# Designing a minibinder against glycine N-acyltransferase-like protein

The surface this binder covers has two main parts: a slot between two β-strands, and a neighboring helical face where hydrophobic side chains lie among charged ones. It belongs to an amniote glycine N-acyltransferase-like protein, possibly just one domain of it. The 94-residue minibinder threads a strand through the slot and lays its first helix across the helical face.

Target sequence: MLVLSCSSKLLALEKILKNHFPESLKVYGAVMNINRGNPFQKEVVLDSWPDFKAIITRRQREAEADYLDHYTNAYAVFYKDVRAYQQLLEEQDVINWDQVFQIQGLQTELYDASRAVACSKQLDVKLASFKAVHFPPISSLPDSSFLYVNPALHLGKDLLLI

Starting binder: MKPIIYIYQFFFNEEEISEEEFEQIALASVASDNLHEFVKRYIRKNGKKISAEELWELYLEEYEEDLKKIFPDEEEKKKALEEFKKEIIEIYNQ

Folding the sequences together gives this model.
């Protein structure tokens, strides 16, 4: 694995992720935040650079405060090759498997691929499926509130951590 | 006893989202995740001892300066904070 910390590479990555619209949504959002002062203490892990086939954003180890809180322990993923994604999940120290956590993504193989790795570790998996929502287009809303979306608030409430 | 892994799989219904709209949704989505994290962490550690308005004030004390970094335009920040306050009230009253 590679931890991508160079600011020029992170800016280049942000531009690359625009070309993978919409599947890159959560990873792109994390990289945008990293490039804007990194207020949520995230970092980027990939298989290779610049020719990456899988990318995971994660909370920095210093910022992991509650191992029972899967909202804090979130991983966003984007991949060009589902096997490269699974290999990255299985690499040492990429994922902290000793906590309750979530994996976020938009790609159709995400559940089956992630579950296969989790099952090999004898871990249970729960699925929540969400429609990504947007409010009316920004170009038609000069005076309207813009939507800041967390679909988990409206669609996945039965998956809340106890 | 074993940790549970949650897979949050998102689907996009609309193919007509502009690049600018996508950028705004992506940026806000991560900030909204942090908002949800803050509220759930507070409830788990403290219970619902204070009002939603008081919780909102605690959120601003902790994050308002950080939010300036991701929403540098003051009008955009104001709109984001208005929506986040509604979201906190909704989460807290579940």
């Amino acid at each position: 694995m590679l931890v991508l910390s160079c600011s020029s590479k992170l800016l280049a990555l942000e531009k690359i992720l625009k070309n993978h619209f919409p599947e890159s949504l959560k990873v792109y959002g994390a990289v945008m935040n990293i490039n804007r002062g990194n207020p949520f203490q995230k970092e980027v892990v990939l298989d290779s650079w610049p020719d990456f086939k899988a990318i995971i954003t994660r909370r920095q180890r210093e910022a992991e405060a509650d191992y029972l809180d899967h909202y804090t322990n979130a991983y966003a993923v984007f991949y060009k090759d589902v096997r490269a994604y699974q290999q990255l999940l299985e690499e040492q120290d990429v994922i902290n498997w000793d906590q309750v956590f979530q994996i976020q993504g938009l790609q159709t193989e995400l559940y089956d691929a992630s579950r296969a790795v989790a099952c090999s570790k004898q871990l249970d998996v729960k699925l929540a499926s969400f429609k990504a929502v947007h409010f009316p287009p920004i170009s038609s809303l000069p005076d309207s509130s813009f939507l800041y979306v967390n679909p988990a608030l409206h669609l996945g409430k039965d998956l809340l951590l106890i | 006893m074993k940790p549970i892994i949650y897979i949050y799989q998102f689907f996009f219904n609309e193919e007509e989202i502009s690049e600018e709209e996508f950028e705004q949704i992506a940026l806000a989505s991560v900030a909204s995740d942090n908002l949800h994290e803050f509220v759930k962490r507070y409830i788990r550690k403290n219970g619902k001892k204070i009002s939603a308005e008081e919780l909102w004030e605690l959120y601003l004390e902790e994050y308002e300066e950080d939010l300036k970094k991701i929403f540098p335009d003051e009008e955009e920040k104001k709109k984001a904070l208005e929506e986040f306050k509604k979201e906190i009230i909704e989460i807290y009253n579940q």

Every structure and every effect on binding described here is predicted by computation, not measured. Each design applies one or more swaps to the binder, always starting from the best design so far.

## 1. I4V and Q9T

Both swaps lie in the binder's strand, where I4 rests against target K126 and Q9 hydrogen-bonds to the backbone of target Q107, A128 and F130. The design scores level with the start and is set aside.

The pose shifts: V4 makes a backbone bond with target F101, and T9 with target K131. The strand seems to trade one pairing for another of similar worth.

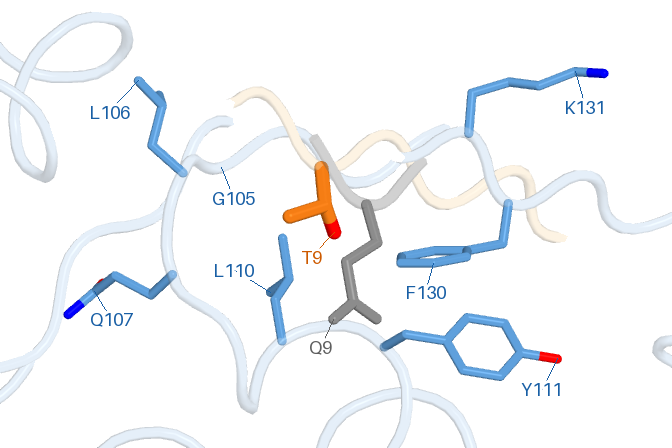
Q9T, with the old side chain in gray, the new one in orange, and target residues including L106, F130 and K131 in blue. The close-ups each come from a single predicted structure, whose polar contacts are dashed; a bond that most other predictions lack is treated as absent in the text.

## 2. S32Q

S32, in the binder's first helix, hydrogen-bonds through its backbone to target N150. Glutamine ranks better and is carried forward.

Q32 only grazes target F146, Y148 and V149, which hardly explains the gain. The benefit may be indirect, since binder L27 gains a backbone hydrogen bond to target N33 and binder V30 now meets target A30.

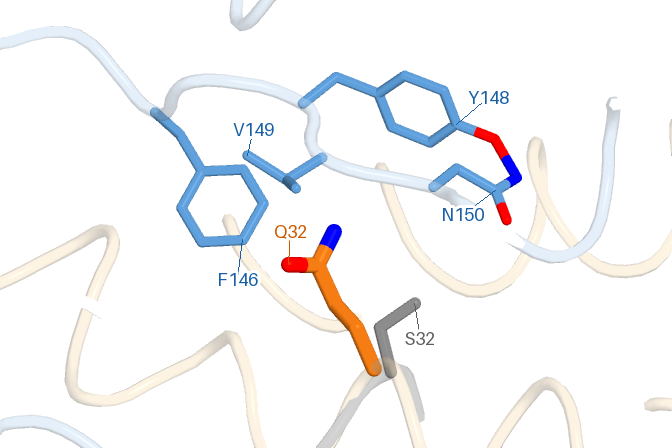
S32Q beside target F146, Y148, V149 and N150.

## 3. Q24F and V30P

In the same helix, Q24 brushes target F146, while V30 sits against target G29, A30, N33 and F40. The pair comes out ahead in the prediction, and both swaps are kept.

F24 lies against target F135 and F146, and P30 retains target G29 and N33. Placing an aromatic ring beside two others plausibly buries more hydrophobic surface, but neither swap is tested alone.

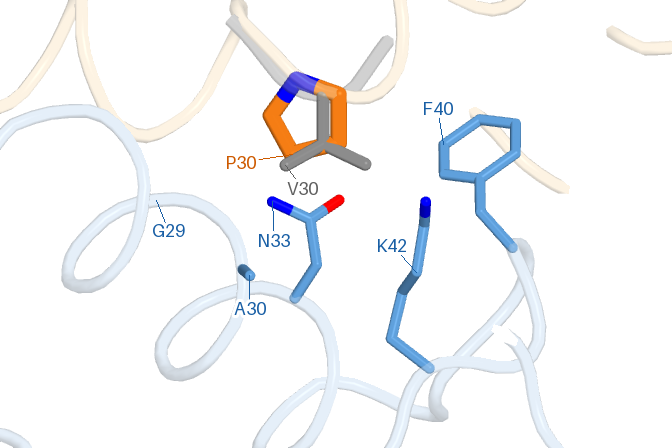
V30P with target G29, A30, N33 and F40.

## 4. Y8F, I17M, K79G and E90H

On the binder's strand, Y8 hydrogen-bonds to target H70, while loop residue I17 has no stable partner. In the third helix, K79 touches target D143 and E90 skims target H154. The result ranks alongside the best design so far, which stands.

F8 loses the hydrogen bond but still touches target H70. M17 reaches target H134, while G79 and H90 hold no lasting contacts. The tyrosine hydroxyl appears dispensable, though gains and losses could be cancelling.

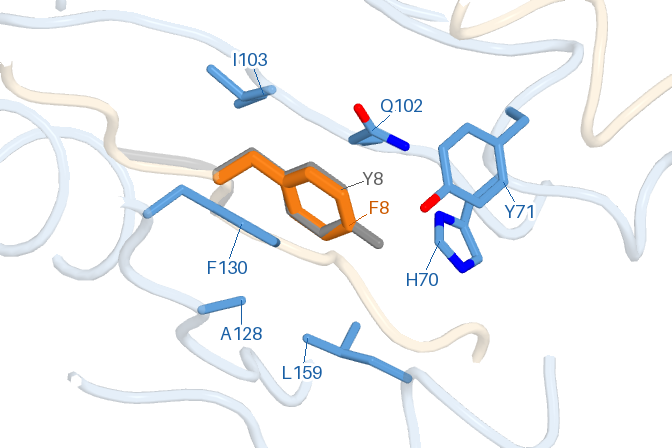
Y8F among target H70, Y71, Q102 and F130.

## 5. F11E

Binder F11 ends the strand, touching target F130 and K131 and pairing with the backbone of target F130 and A132. Glutamate is computed to be neutral and is not adopted.

E11 keeps both backbone bonds and touches target K131 without forming a salt bridge. The main chain probably matters more here than the ring.

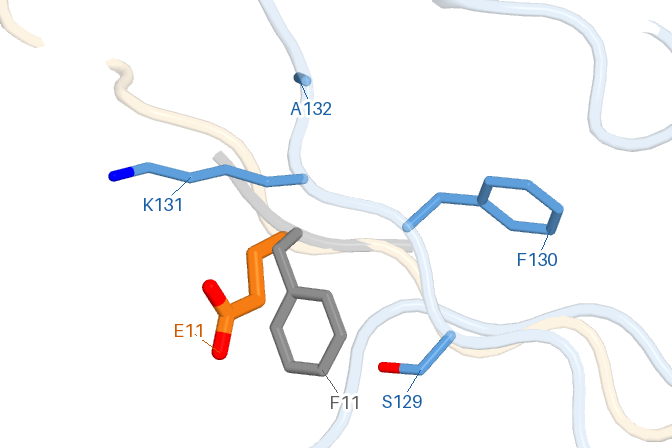
F11E alongside target F130, K131 and A132.

## 6. Q9F, D33H, E37Y and E83Q

Binder Q9 pairs with target A128 and F130. In the first helix, D33 forms a salt bridge with target K26 and E37 hydrogen-bonds to target T72; in the third, E83 touches target S144. The design scores about even with the best design so far, and nothing is kept.

The pose moves, and F9 gives up its backbone pairing to lie against target L106, Q107 and T108. H33 loses the salt bridge, Y37 meets target D66 and D69, and Q83 finds target L159. New packing may offset the lost polar bonds.

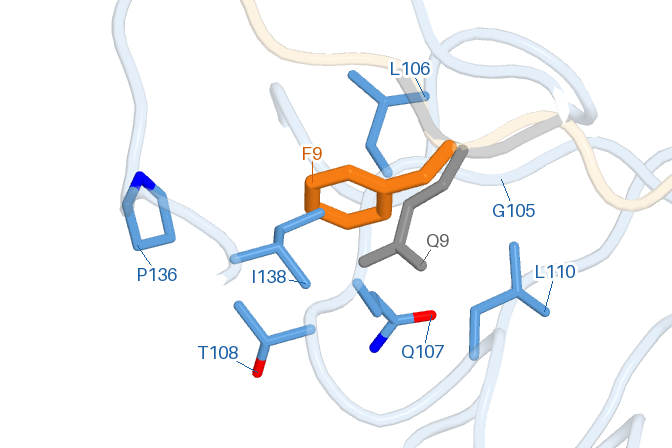
Q9F near target L106, Q107, T108 and L110.

## 7. I7V, F22L, E23P and D66E

The binder's strand sets I7 among target I103, L110, Y111, S114, V125 and L127. In the first helix, F22 covers target F21, P22, L25 and Y28, and E23 forms a salt bridge with target K18. D66, in the second helix, touches target P39. Together the swaps rank worse and are dropped.

V7 and L22 each reach less of their hydrophobic patch, P23 loses the salt bridge, and E66 still touches target P39. Any of these losses could contribute, as could helix strain from proline.

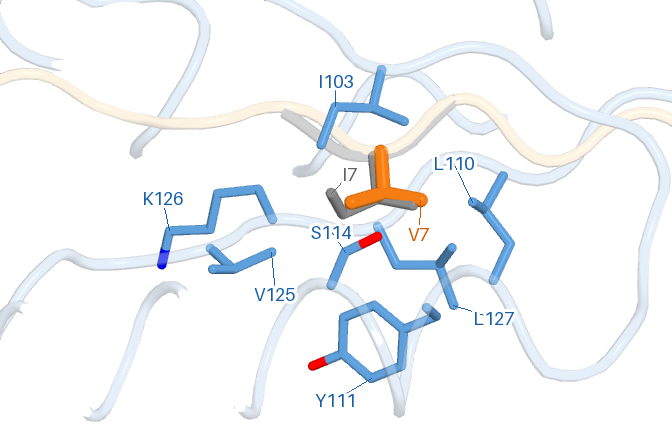
I7V amid target I103, L110, Y111, V125 and L127.

## 8. Q9L

Besides pairing with the target's strand, binder Q9 leans on target L110. Leucine leaves the ranking essentially unchanged, so glutamine stays.

L9 preserves the backbone bonds and adds contact with target L106. With threonine and phenylalanine also appearing in level designs, this position seems to have little side-chain preference.

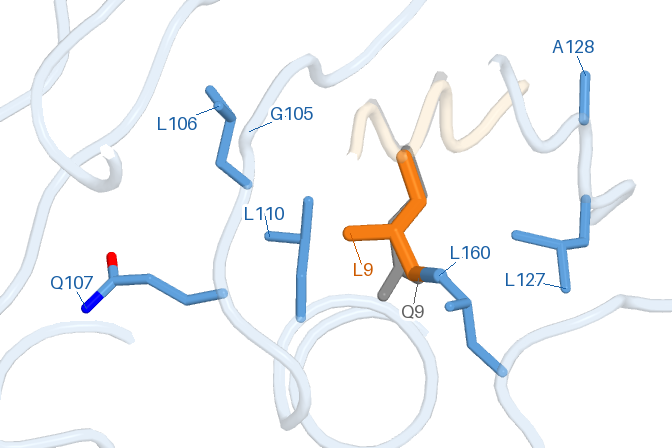
Q9L with target L106, Q107, L110 and A128.

## 9. I25L

I25, on the binder's first helix, contacts target L25, F135 and L147. Its isomer comes out even in the prediction and is not retained.

The new leucine keeps only target L25, suggesting that the other contacts add little from this position.

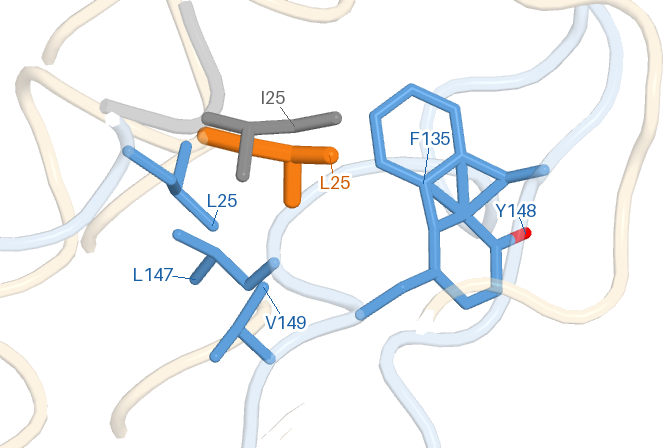
I25L near target L25, F135 and L147.

## 10. F22N

Binder F22 spreads its ring from the first helix over target F21, P22, L25 and Y28. Asparagine scores below the best design so far and is discarded.

N22 reaches only target F21 and L25. A small polar amide is probably a poor cover for this hydrophobic patch. Leucine in design 7 also loses target P22, so size may matter as well as polarity.

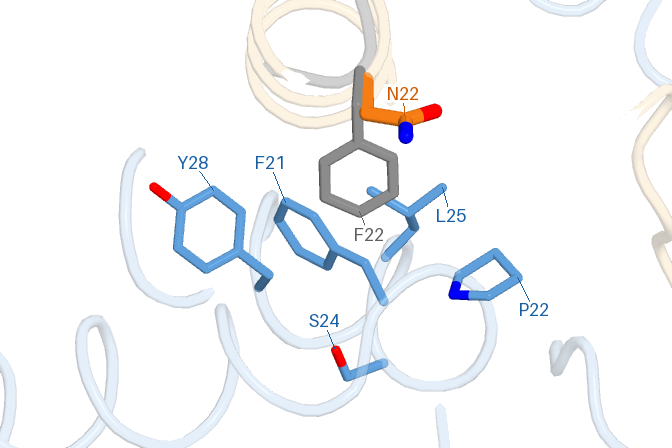
F22N facing target F21, P22, L25 and Y28.

## 11. I5A

Early in the binder's strand, I5 nestles against target W97, F101 and L123. Alanine ranks about the same, and isoleucine remains.

A5 keeps side-chain contact only with target F101, but its backbone bonds to target D124 and K126 survive, and binder P3 gains one to target D124. Backbone pairing may make up for the lost bulk.

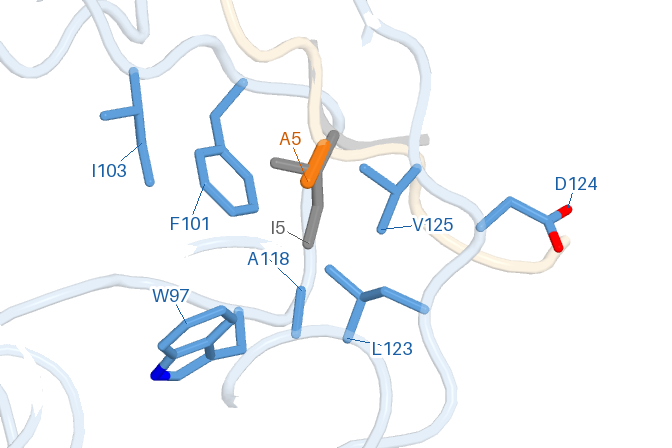
I5A beside target W97, F101 and L123.

## 12. L27Y

L27, in the binder's first helix, touches target M32 and bonds through its backbone to target N33. Tyrosine is computed to be unfavorable, so leucine stays.

Y27 keeps both interactions, and the contacts offer no clear explanation. A larger, more polar ring may simply fit less comfortably.

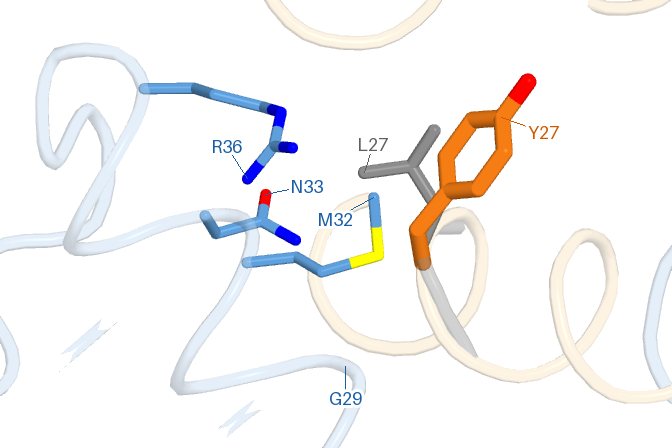
L27Y with target M32, N33 and R36.

## 13. F10Y and A31I

The binder's strand places F10 among target K26, Q104, L106, F130, Y148 and V149, while its first helix sets A31 against target F40. The design scores on a par with the best design so far and is set aside.

Y10 keeps these neighbors except target Y148, and I31 still meets target F40. Both sites seem to accept extra bulk without rewarding it.

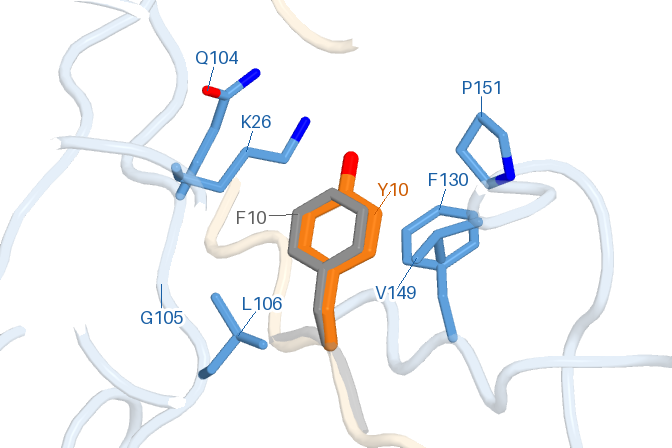
F10Y among target K26, Q104, L106 and F130.

## 14. Y8M, R41N, D66L and I70N

Binder Y8 hydrogen-bonds to target H70, and R41, in the first helix, lightly contacts target D66, D69 and T72. In the binder's second helix, D66 touches target P39, and I70 touches target N33 and P39. The combination comes out behind in the prediction and is dropped.

M8 loses the bond to target H70, N41 and L66 change few contacts, and N70 trades its packing for a hydrogen bond to target N33. That trade is a plausible cost, since design 4 loses the H70 bond without penalty, but no swap is isolated.

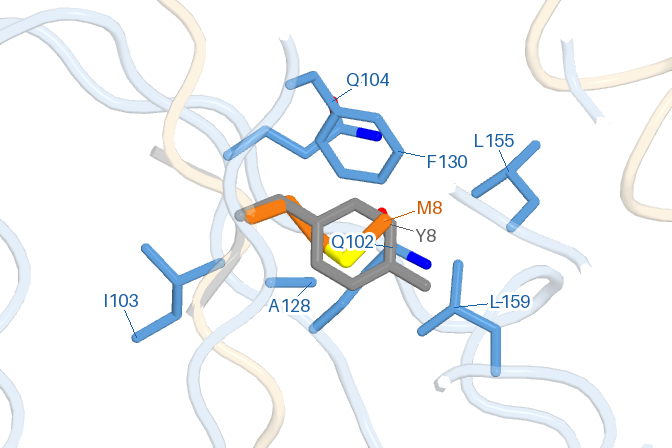
Y8M with target Q102, Q104, A128 and F130.

## 15. Y8K, N13D, A31V and E90Y

Binder Y8 bonds to target H70 and lies over target Q102, Q104, A128 and F130. N13, just past the strand, grazes target A132; A31 touches target F40; and E90 brushes target H154. This design scores above the best design so far and replaces it.

K8 hydrogen-bonds to target Y71 with its backbone pairing intact, and D13 forms a salt bridge with target K131. V31 stays on target F40, while Y90 has no consistent partner. The new polar bonds may explain the gain, even as binder D33 loses its bridge to target K26, but the credit belongs to the group.

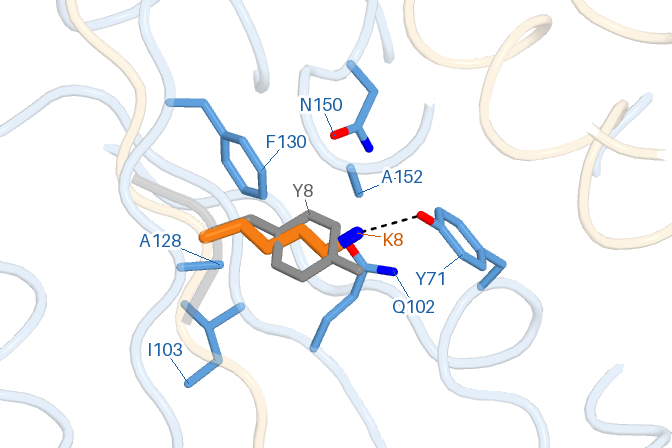
Y8K beside target Y71, Q102 and F130.

## 16. K8R, Q32H, E87A and Y90F

Binder K8 bonds to target Y71, and Q32 now bonds to the backbone of target Y148. E87 and Y90, in the binder's third helix, lack regular contacts. The swaps are computed to be neutral overall, and none is kept.

R8 hydrogen-bonds to target Q102 but brings its positive charge near target K26. H32 and A87 both meet target L161. The added contacts may balance the repulsion and the lost hydrogen bonds.

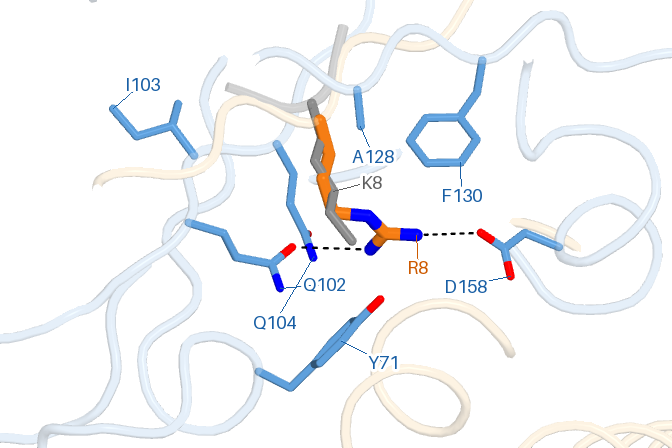
K8R near target Y71, Q102, Q104 and F130.

## 17. P3L

Just before the binder's strand, P3 rests on target D98, Q99 and V100. Leucine ranks level with proline, which stays.

L3 loses target V100 and gains a backbone bond with target D124, apparently an even exchange.

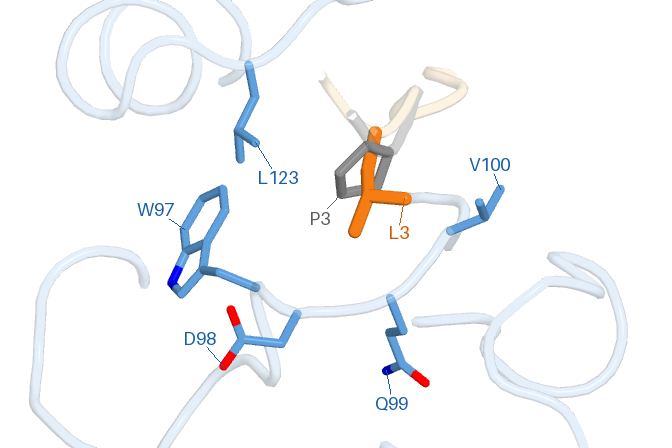
P3L alongside target D98, Q99 and V100.

## The overall best design

Design 15 is the overall best, carrying Y8K, N13D, Q24F, V30P, A31V, S32Q and E90Y. It ranks far better than the start, and its interface is predicted with confidence.

Final binder: MKPIIYIKQFFFDEEEISEEEFEFIALASPVQDNLHEFVKRYIRKNGKKISAEELWELYLEEYEEDLKKIFPDEEEKKKALEEFKKEIIYIYNQ

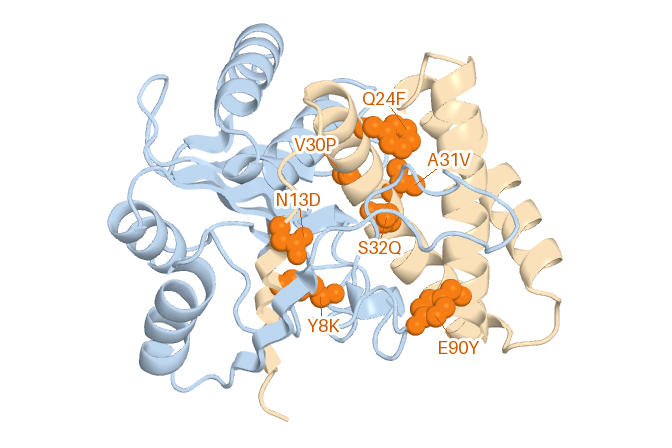
The whole final complex, with the target pale blue, the binder pale orange, and side chains that differ from the start as orange spheres.

## What this target wants from a binder

The predictions favor a strand whose backbone, from binder positions 5 to 11, pairs with target strands on both sides. The best design fills hydrophobic sites with binder I7 and F10, while positions 5, 9 and 11 tolerate quite different side chains. Binder K8 and D13 add polar bonds to target Y71 and K131, though they are favored only as part of a group.

On the first helix, the predictions favor a large hydrophobic ring at binder position 22, leucine at 27 and glutamine at 32, each supported by a single swap. Binder F24 and P30 are favored as a pair. Around them, the best model matches binder E19 and E23 with target K18, binder E37 with target R59, and binder K40 and R44 with target D69 and D66.

The predictions argue against asparagine at binder position 22 and tyrosine at 27. Less certainly, because these swaps come in groups, they discourage shrinking I7, placing proline at 23 and making I70 polar. Extra contact alone, as with Q9L, need not improve predicted binding.